A binder for this site on a thiamine diphosphokinase from an Actinomycetota bacterium has to grip a surface made largely of loops. Aromatic rings and prolines offer nonpolar patches, but between them lie backbone groups that need hydrogen-bond partners if they lose contact with water.

Target sequence: MNQDSQPGVLIMHGDLSPSIDVSDIGDPAYVVAVDGGLSHVRRLGFTPSIVVGDMDSATASDLEWATESGAEVQVSPTDKDQTDLELGLAHITTRCSRIVVLGGEGGTAGHLFGNFLTLASTTWARTVIEWRLAHATVRVVHPGDWRTVSDRAGERVSLLPIHGAACEVTTTGLQWPLFNAILQPGESRGISNRTIAPPATVRIERGTLVAITEDPV

Starting binder: MSLREEMLRRIERSQERLRQLLAEGKGDREIILHYLEELEKVKKYAEKHPEFVVPVVNHFERLVDIAAA

Here is the predicted structure of the unmutated complex.
Amino acid sequence: MNQDSQPGVLIMHGDLSPSIDVSDIGDPAYVVAVDGGLSHVRRLGFTPSIVVGDMDSATASDLEWATESGAEVQVSPTDKDQTDLELGLAHITTRCSRIVVLGGEGGTAGHLFGNFLTLASTTWARTVIEWRLAHATVRVVHPGDWRTVSDRAGERVSLLPIHGAACEVTTTGLQWPLFNAILQPGESRGISNRTIAPPATVRIERGTLVAITEDPV
Amino acid sequence: MSLREEMLRRIERSQERLRQLLAEGKGDREIILHYLEELEKVKKYAEKHPEFVVPVVNHFERLVDIAAA
């Protein structure tokens, strides 16, 4: 809808490329900082709406700045079942229909895959999620309307089923098009396609796909 | 001509162009065979849902133009 043209922004703990492009975002509709992600919010010039997580990972200067900017600070309960990322997602997905996620690199492989699986949860299926990484963009695709996954010819596009099979997968713009395909976990069928006639788009009827788009090689 | 008739006609034209490329030994055989197989699925679906296949048919026409160049 026109009233929701500005996305929410969620900034995770972990590395965020200093060259990340956020110029298209403007003033985000809502900003969540998770754990040490607060320093990235400040560096990028966003105004935080809420800071969630272990306050030991944020500097006193950043926390003071966030409070002076009007942000809510929510300390994570030690005995809760949810991660700080999940708590942040819960806040932002009730307020925004579209979000850009930043940060979350530089940790272990387990942290990276954990972030990936959390963002791809069907819990957030009503929210359009785009995670911008240093060398890739990750988009979560749930059943519904066509989703643009690539804007430039030559980009590598991989389509990965999550939480079981993705059904009735249809694409446009790709060198190896799929029409009402079933993509099973562990198959290579959706991996390493290319955009040949941008924009590349995808639609599915059931399941969850993650589209990973990387710069041309 | 109805949308269904238009889509079916354009699909069949794309298939014929691809078959001609195979007969002439032009282009990448594996990818052309993939396009022919996918277009057959698109054709069957277009019988009932022609409006859904419009962007798909547009895309295949661009792919066939690329393959023929």
């Amino acid at each position: 809808m026109n009233q929701d043209s500005q996305p929410g922004v969620l900034i995770m703990h972990g590395d965020l490329s200093p060259s990340i492009d956020v110029s298209d975002i403007g003033d985000p509709a809502y900003v969540v900082a998770v754990d040490g992600g607060l320093s990235h919010v400040r560096r990028l010039g966003f105004t935080p709406s809420i800071v969630v997580g272990d306050m030991d990972s944020a500097t006193a200067s950043d926390l003071e700045w966030a409070t002076e900017s009007g942000a809510e600070v929510q300390v994570s309960p030690t005995d809760k079942d949810q991660t700080d990322l999940e708590l942040g997602l819960a806040h932002i997905t009730t307020r925004c229909s579209r979000i850009v996620v930043l940060g979350g690199e530089g940790g272990t492989a387990g942290h990276l895959f954990g972030n990936f699986l959390t963002l791809a949860s069907t819990t957030w299926a009503r929210t359009v999620i785009e995670w911008r990484l240093a060398h890739a963009t990750v988009r979560v695709v749930h059943p519904g309307d066509w989703r643009t996954v690539s804007d430039r010819a030559g980009e590598r596009v991989s389509l990965l089923p999550i939480h079981g099979a993705a059904c009735e997968v249809t694409t446009t713009g790709l060198q190896w098009p799929l029409f009402n395909a079933i993509l099973q976990p562990g198959e290579s069928r959706g991996i390493s396609n290319r955009t040949i006639a941008p924009p590349a788009t995808v639609r599915i009827e059931r399941g969850t796909l993650v589209a990973i788009t990387e710069d041309p090689v | 001509m109805s949308l269904r008739e238009e889509m079916l006609r354009r699909i069949e034209r794309s298939q014929e162009r691809l078959r001609q490329l195979l007969a002439e030994g032009k282009g990448d055989r594996e990818i052309i065979l993939h396009y022919l197989e996918e277009l057959e699925k698109v054709k069957k679906y277009a019988e009932k849902h022609p409006e859904f296949v419009v962007p798909v048919v547009n895309h295949f026409e661009r792919l066939v133009d690329i393959a023929a160049a």

All structures and outcomes here are computed, so any effect on binding is a prediction awaiting experiment.

The 69-residue helical binder meets the target with helices 2 and 3. Below, residues numbered up to 69 are the binder's, and those from 146 upward are the target's. Each round edits the working design, the best so far, and is compared with it.

## Round 1: Y35, Y45 and F52

The edits are Y35->R, Y45->M and F52->W. Y35 lies against the target's P177 and hydrogen-bonds to the Q175 backbone, Y45 rests on F179, and F52 grazes R203. The variant ranks far worse and is dropped. It has no reliably placed complex, so contacts cannot explain the loss.

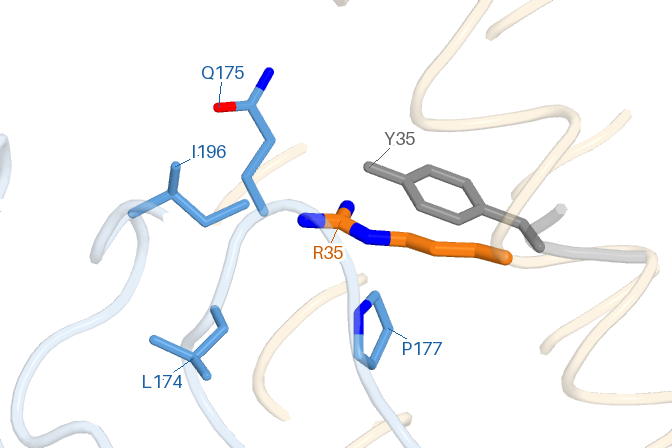
Y35->R near target Q175 and P177, with the old side chain gray, the new one orange and target residues blue. Each close-up shows one of several predicted models, with close polar atoms joined by dashes; only those that persist from model to model count as bonds in the text.

## Round 2: E30 and L63

E30->D shortens a side chain lying on the target's W176, and L63->Y replaces a leucine touching P177 and I196. The pair is predicted to destabilize the complex greatly and is discarded. D30 hardly reaches W176, while Y63 keeps only I196, so weaker packing at either spot could be responsible.

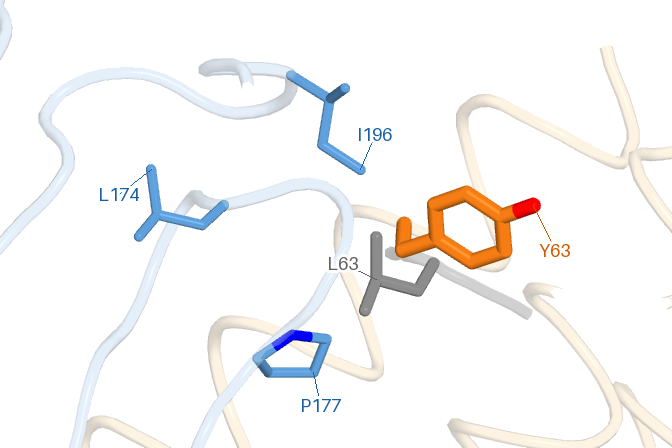
L63->Y beside target L174, P177 and I196.

## Round 3: K41 and H59

K41->V removes a positive charge near the target's R189. H59->W replaces a histidine that contacts T172 and G173 and hydrogen-bonds to the backbone of G173 and L174. The result is a much poorer predicted binder and is not kept. V41 meets F179 and W59 adds I196 and A197, but both backbone bonds vanish. The added packing may not repay that loss.

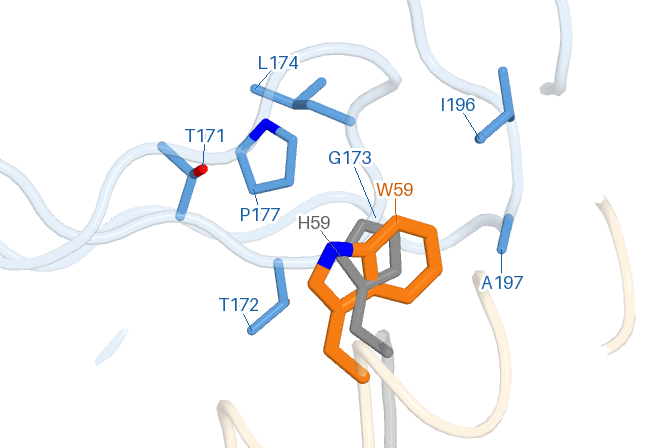
H59->W among target T172, G173, L174, I196 and A197.

## Round 4: E30, Y35 and Y45

E30->L, Y35->M and Y45->R alter residues resting on the target's W176, P177 and F179, respectively. This combination ranks lower and is set aside. R45 still touches F179, and K41 gains a bond to its backbone. However, L30 only brushes W176, and M35 stays on P177 without tyrosine's hydrogen bond to Q175, both plausible costs.

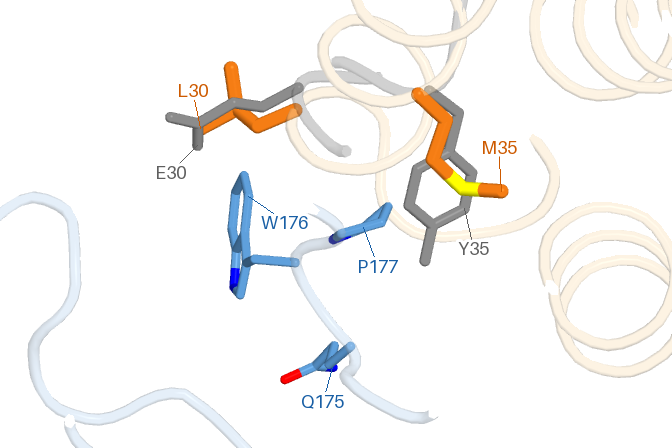
Y35->M and E30->L near target Q175, W176 and P177.

## Round 5: K41 and Y45

K41->L neutralizes the lysine near the target's R189, while Y45->V shrinks the side chain on F179. The variant ranks far lower, leaving the working design unchanged. Both new residues touch F179, so the contacts offer no clear explanation. Valine's smaller surface and weak helix preference may contribute.

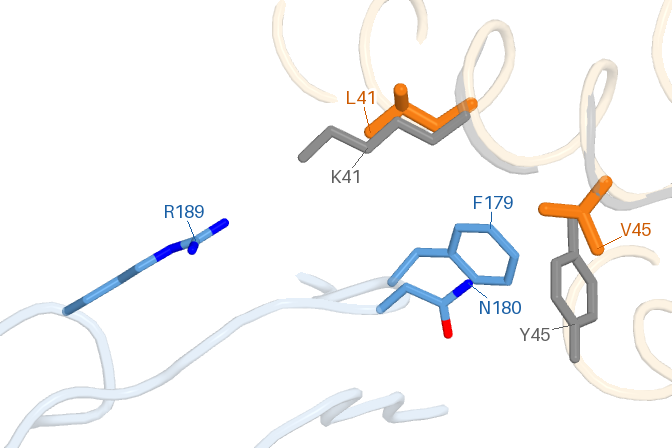
Y45->V and K41->L by target F179, N180 and R189.

## Round 6: K41 and L63

K41->I changes the same lysine near R189, and L63->W enlarges the residue against the target's P177 and I196. Strong destabilization of the complex is predicted, and neither edit stays. No dependable binding arrangement emerges. Tryptophan may be too bulky here, though that is only a guess.

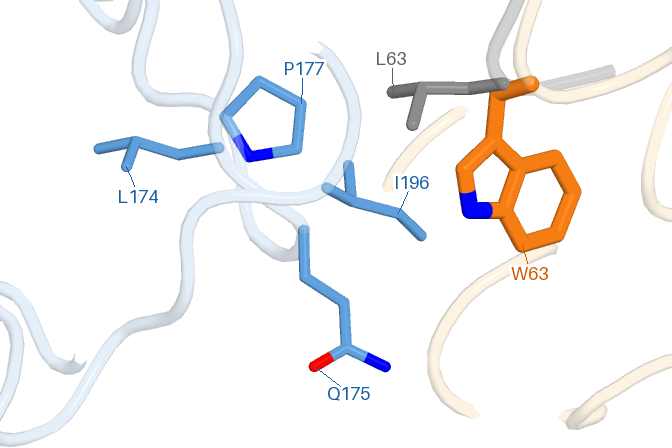
L63->W near target P177 and I196, with the variant laid onto the earlier design's pose.

## Round 7: E38, K41 and R62

The edits are E38->Q, K41->R and R62->K. E38 hydrogen-bonds to the target's F179 backbone, K41 is near R189, and R62 lies on A197. The variant ranks about the same and is not adopted. Q38 preserves the bond and R41 bonds to the backbone of F179 and N180, while K62 nearly loses A197. Gains and losses may cancel.

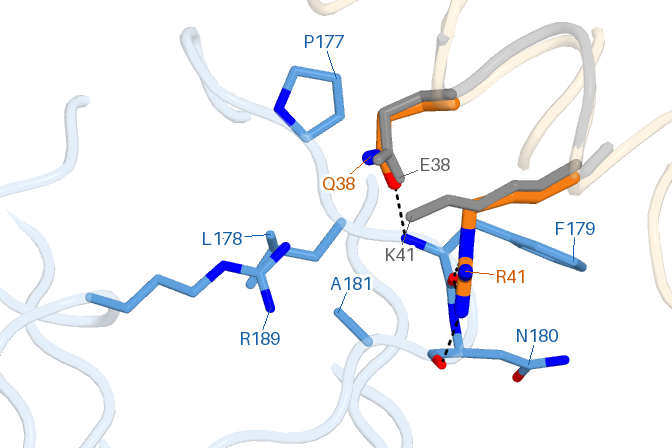
E38->Q and K41->R along target F179, N180 and R189.

## Round 8: H34 and A67

H34->Y changes a helix 2 residue that lies on the target's W176 and hydrogen-bonds to the P177 backbone. A67->L changes a helix 3 residue with no lasting target contact. The pair ranks far better and becomes the working design.

Y34 retains those interactions and also presses against P177, while R62 gains a bond to the A197 backbone. Tyrosine plausibly suits this spot by combining a broad ring with a hydrogen-bonding group. L67 makes no steady contact, but an indirect contribution remains possible.

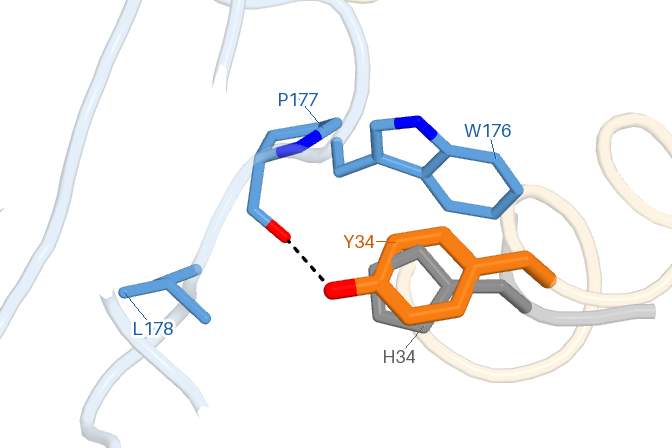
H34->Y against target W176, P177 and L178.

## Round 9: K41, V53 and P55

K41->E reverses the charge of a residue near R189 that now also touches the target's F179. V53->F and P55->A replace residues on F179 and W146, respectively. This is a far poorer predicted binder and is dropped. E41 scarcely touches F179, F53 leaves the interface, and A55 only skims W146 and T172. H59 also loses its L174 bond and a contact with P177. These losses probably outweigh any benefit from the charge reversal.

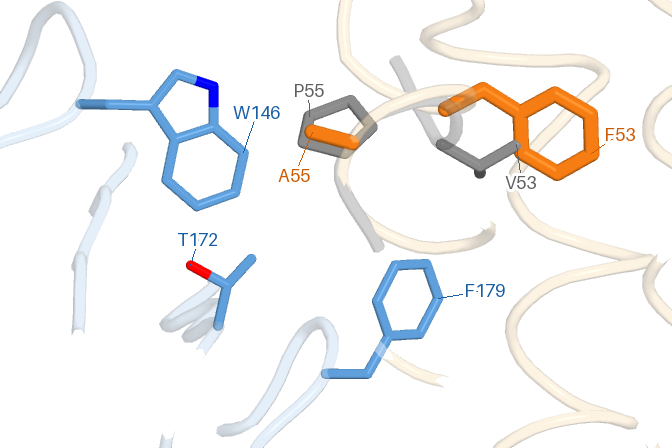
P55->A and V53->F near target W146, T172 and F179.

## Round 10: F52 and P55

F52->W enlarges a ring now touching the target's F179 and R203, and P55->L replaces the proline on W146. The variant ranks worse and is not retained. L55 holds W146, but W52 keeps only R203. Although I66 gains A197, H59 loses its L174 bond and P177 contact, and R62 its A197 bond, suggesting that helix 3 sits differently.

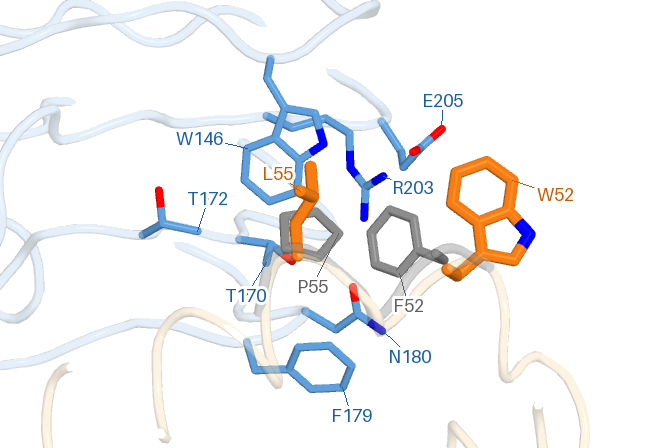
F52->W and P55->L near target W146, F179 and R203.

## Round 11: Q15, Q20 and H59

Q15->M and Q20->R change helix 1 residues without steady target contacts. H59->N replaces the histidine touching the target's T172, G173 and P177 and bonding to the G173 and L174 backbone. Together they are predicted to stabilize the complex, and all three enter the working design.

N59 keeps just the T172 contact and G173 bond. I66 gains A197, and E38 loses its F179 bond. A compact polar residue may fit this loop more easily, but the contacts do not explain the gain, and M15 or R20 could help indirectly.

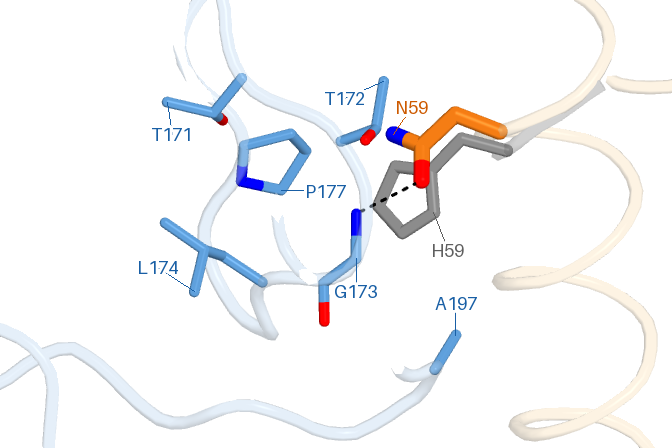
H59->N beside target T172, G173, L174 and P177.

## Round 12: Y45 and V56

Y45->S and V56->F change two residues that pack against the target's F179. The variant ranks much lower and is discarded. S45 still touches F179, and F56 spreads across T170, P177, L178 and F179, while R62 loses its A197 bond. The new ring may wedge the partners apart, or serine may cover too little of F179.

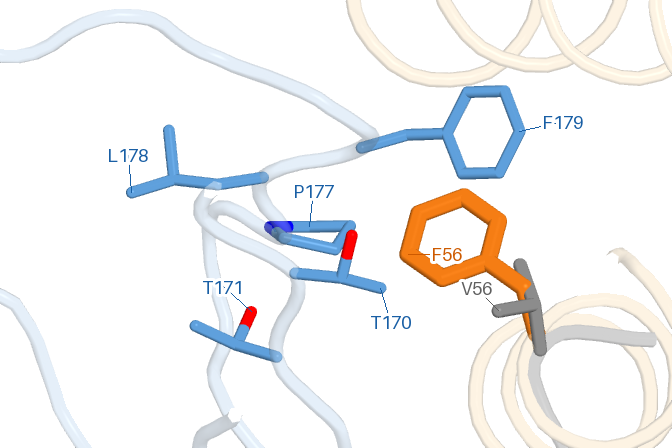
V56->F among target T170, P177, L178 and F179.

## Round 13: Y34, Y45 and L63

Y34->V removes the ring that touches the target's W176 and P177 and bonds to the P177 backbone. Y45->Q replaces the ring on F179, and L63->M the leucine on P177 and I196. The complex is predicted to be greatly destabilized, so the working design stands. Q45 keeps F179, but V34 retains only W176 and M63 only I196. Losing both holds on P177 is a likely cost, even though E38 now touches it.

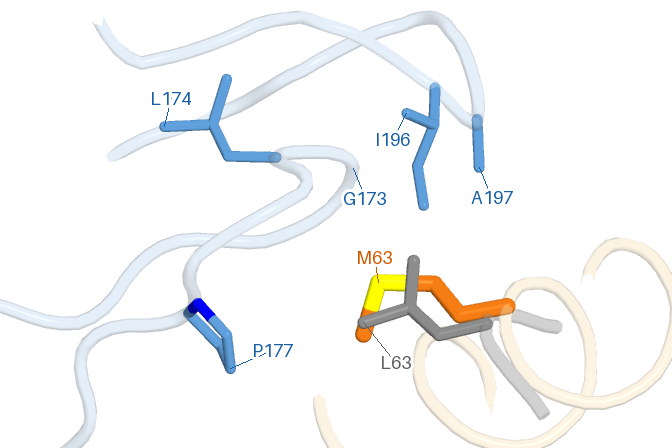
L63->M near target P177, I196 and A197.

## Round 14: V56, R62 and I66

The edits are V56->Y, R62->Y and I66->Q. V56 contacts the target's F179, R62 and I66 lie on A197, and R62 bonds to the backbone of A197 and P198. The variant ranks far worse and is dropped. Its position on the target is uncertain, leaving no contacts to interpret, though crowding at 56 would agree with round 12.

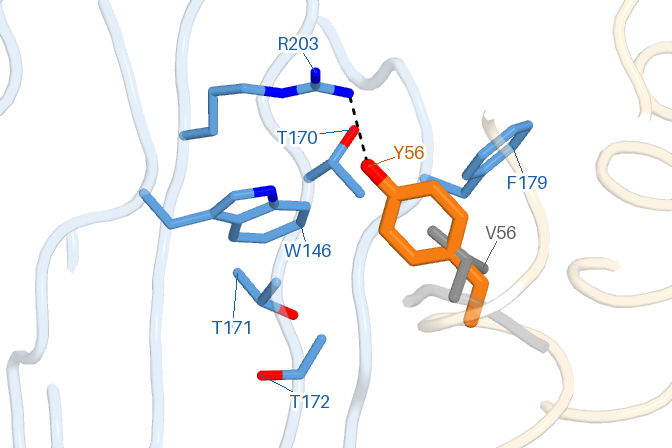
V56->Y near target T170, T172 and F179.

## Round 15: L21 and N59

L21->M changes a helix 1 residue with no regular target contact. N59->S shortens the residue touching the target's T172 and bonding to the G173 backbone. The ranking is essentially unchanged, and the working design stays. S59 preserves both interactions and F52 gains T170, suggesting that either small polar side chain can serve at 59.

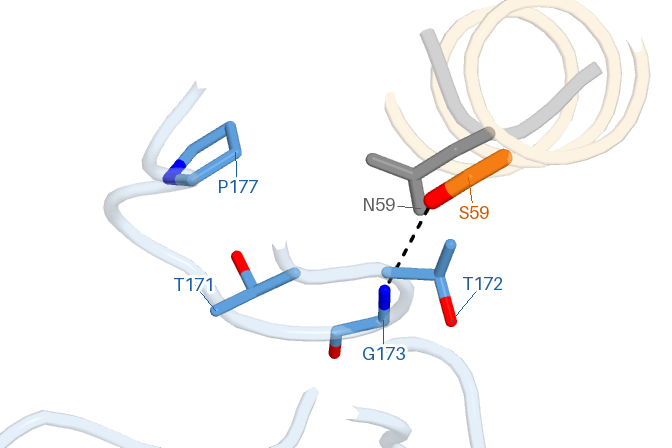
N59->S beside target T172 and G173.

## Round 16: S14, Y34 and R62

S14->A changes a helix 1 residue with no steady target contact. Y34->H restores histidine at the target's W176 and P177, and R62->A removes the side chain bonding to A197 and P198. This poorer predicted binder is not kept. H34 retains tyrosine's contacts and E38 regains its F179 bond, but A62 no longer engages the target. Losing arginine's bonds is a plausible cause, although the smaller ring at 34 may also matter.

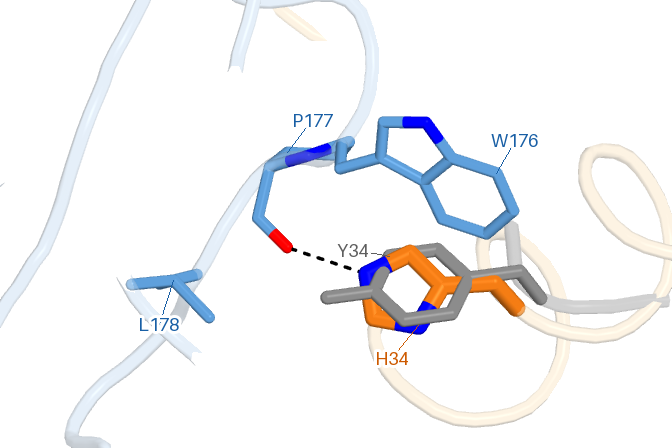
Y34->H against target W176 and P177.

## What the predictions favor

The best design comes from round 11 and carries Q15->M, Q20->R, H34->Y, H59->N and A67->L. It ranks far better than the start, with a confidently predicted interface.

Final binder: MSLREEMLRRIERSMERLRRLLAEGKGDREIILYYLEELEKVKKYAEKHPEFVVPVVNNFERLVDILAA

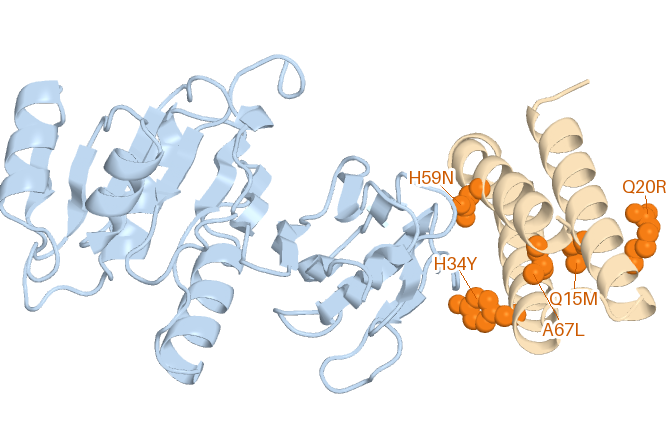
The final complex, with the target pale blue, the binder pale orange and side chains that differ from the start as orange spheres.

Since every round combines edits, preferences at single positions are inferences. The predictions favor covering the target's Q175 to F179 loop while hydrogen-bonding to its backbone. Binder Y34 and Y35 do both around P177, with E30 and I31 on W176. The target's F179 is surrounded by K41, V42, Y45, F52, V53 and V56, and every variant replacing Y45 ranks lower.

Along helix 3, the favored pattern is proline at 55 against W146, a small polar residue at 59 bonding to G173, arginine at 62 reaching the A197 and P198 backbone, and leucine at 63 on P177 and I196.

The predictions argue against aromatic bulk at 56 or 63, tryptophan at 59, and nonpolar or acidic replacements for K41, despite nearby R189. They favor preserving the close fit and key backbone bonds over simply touching more of the target.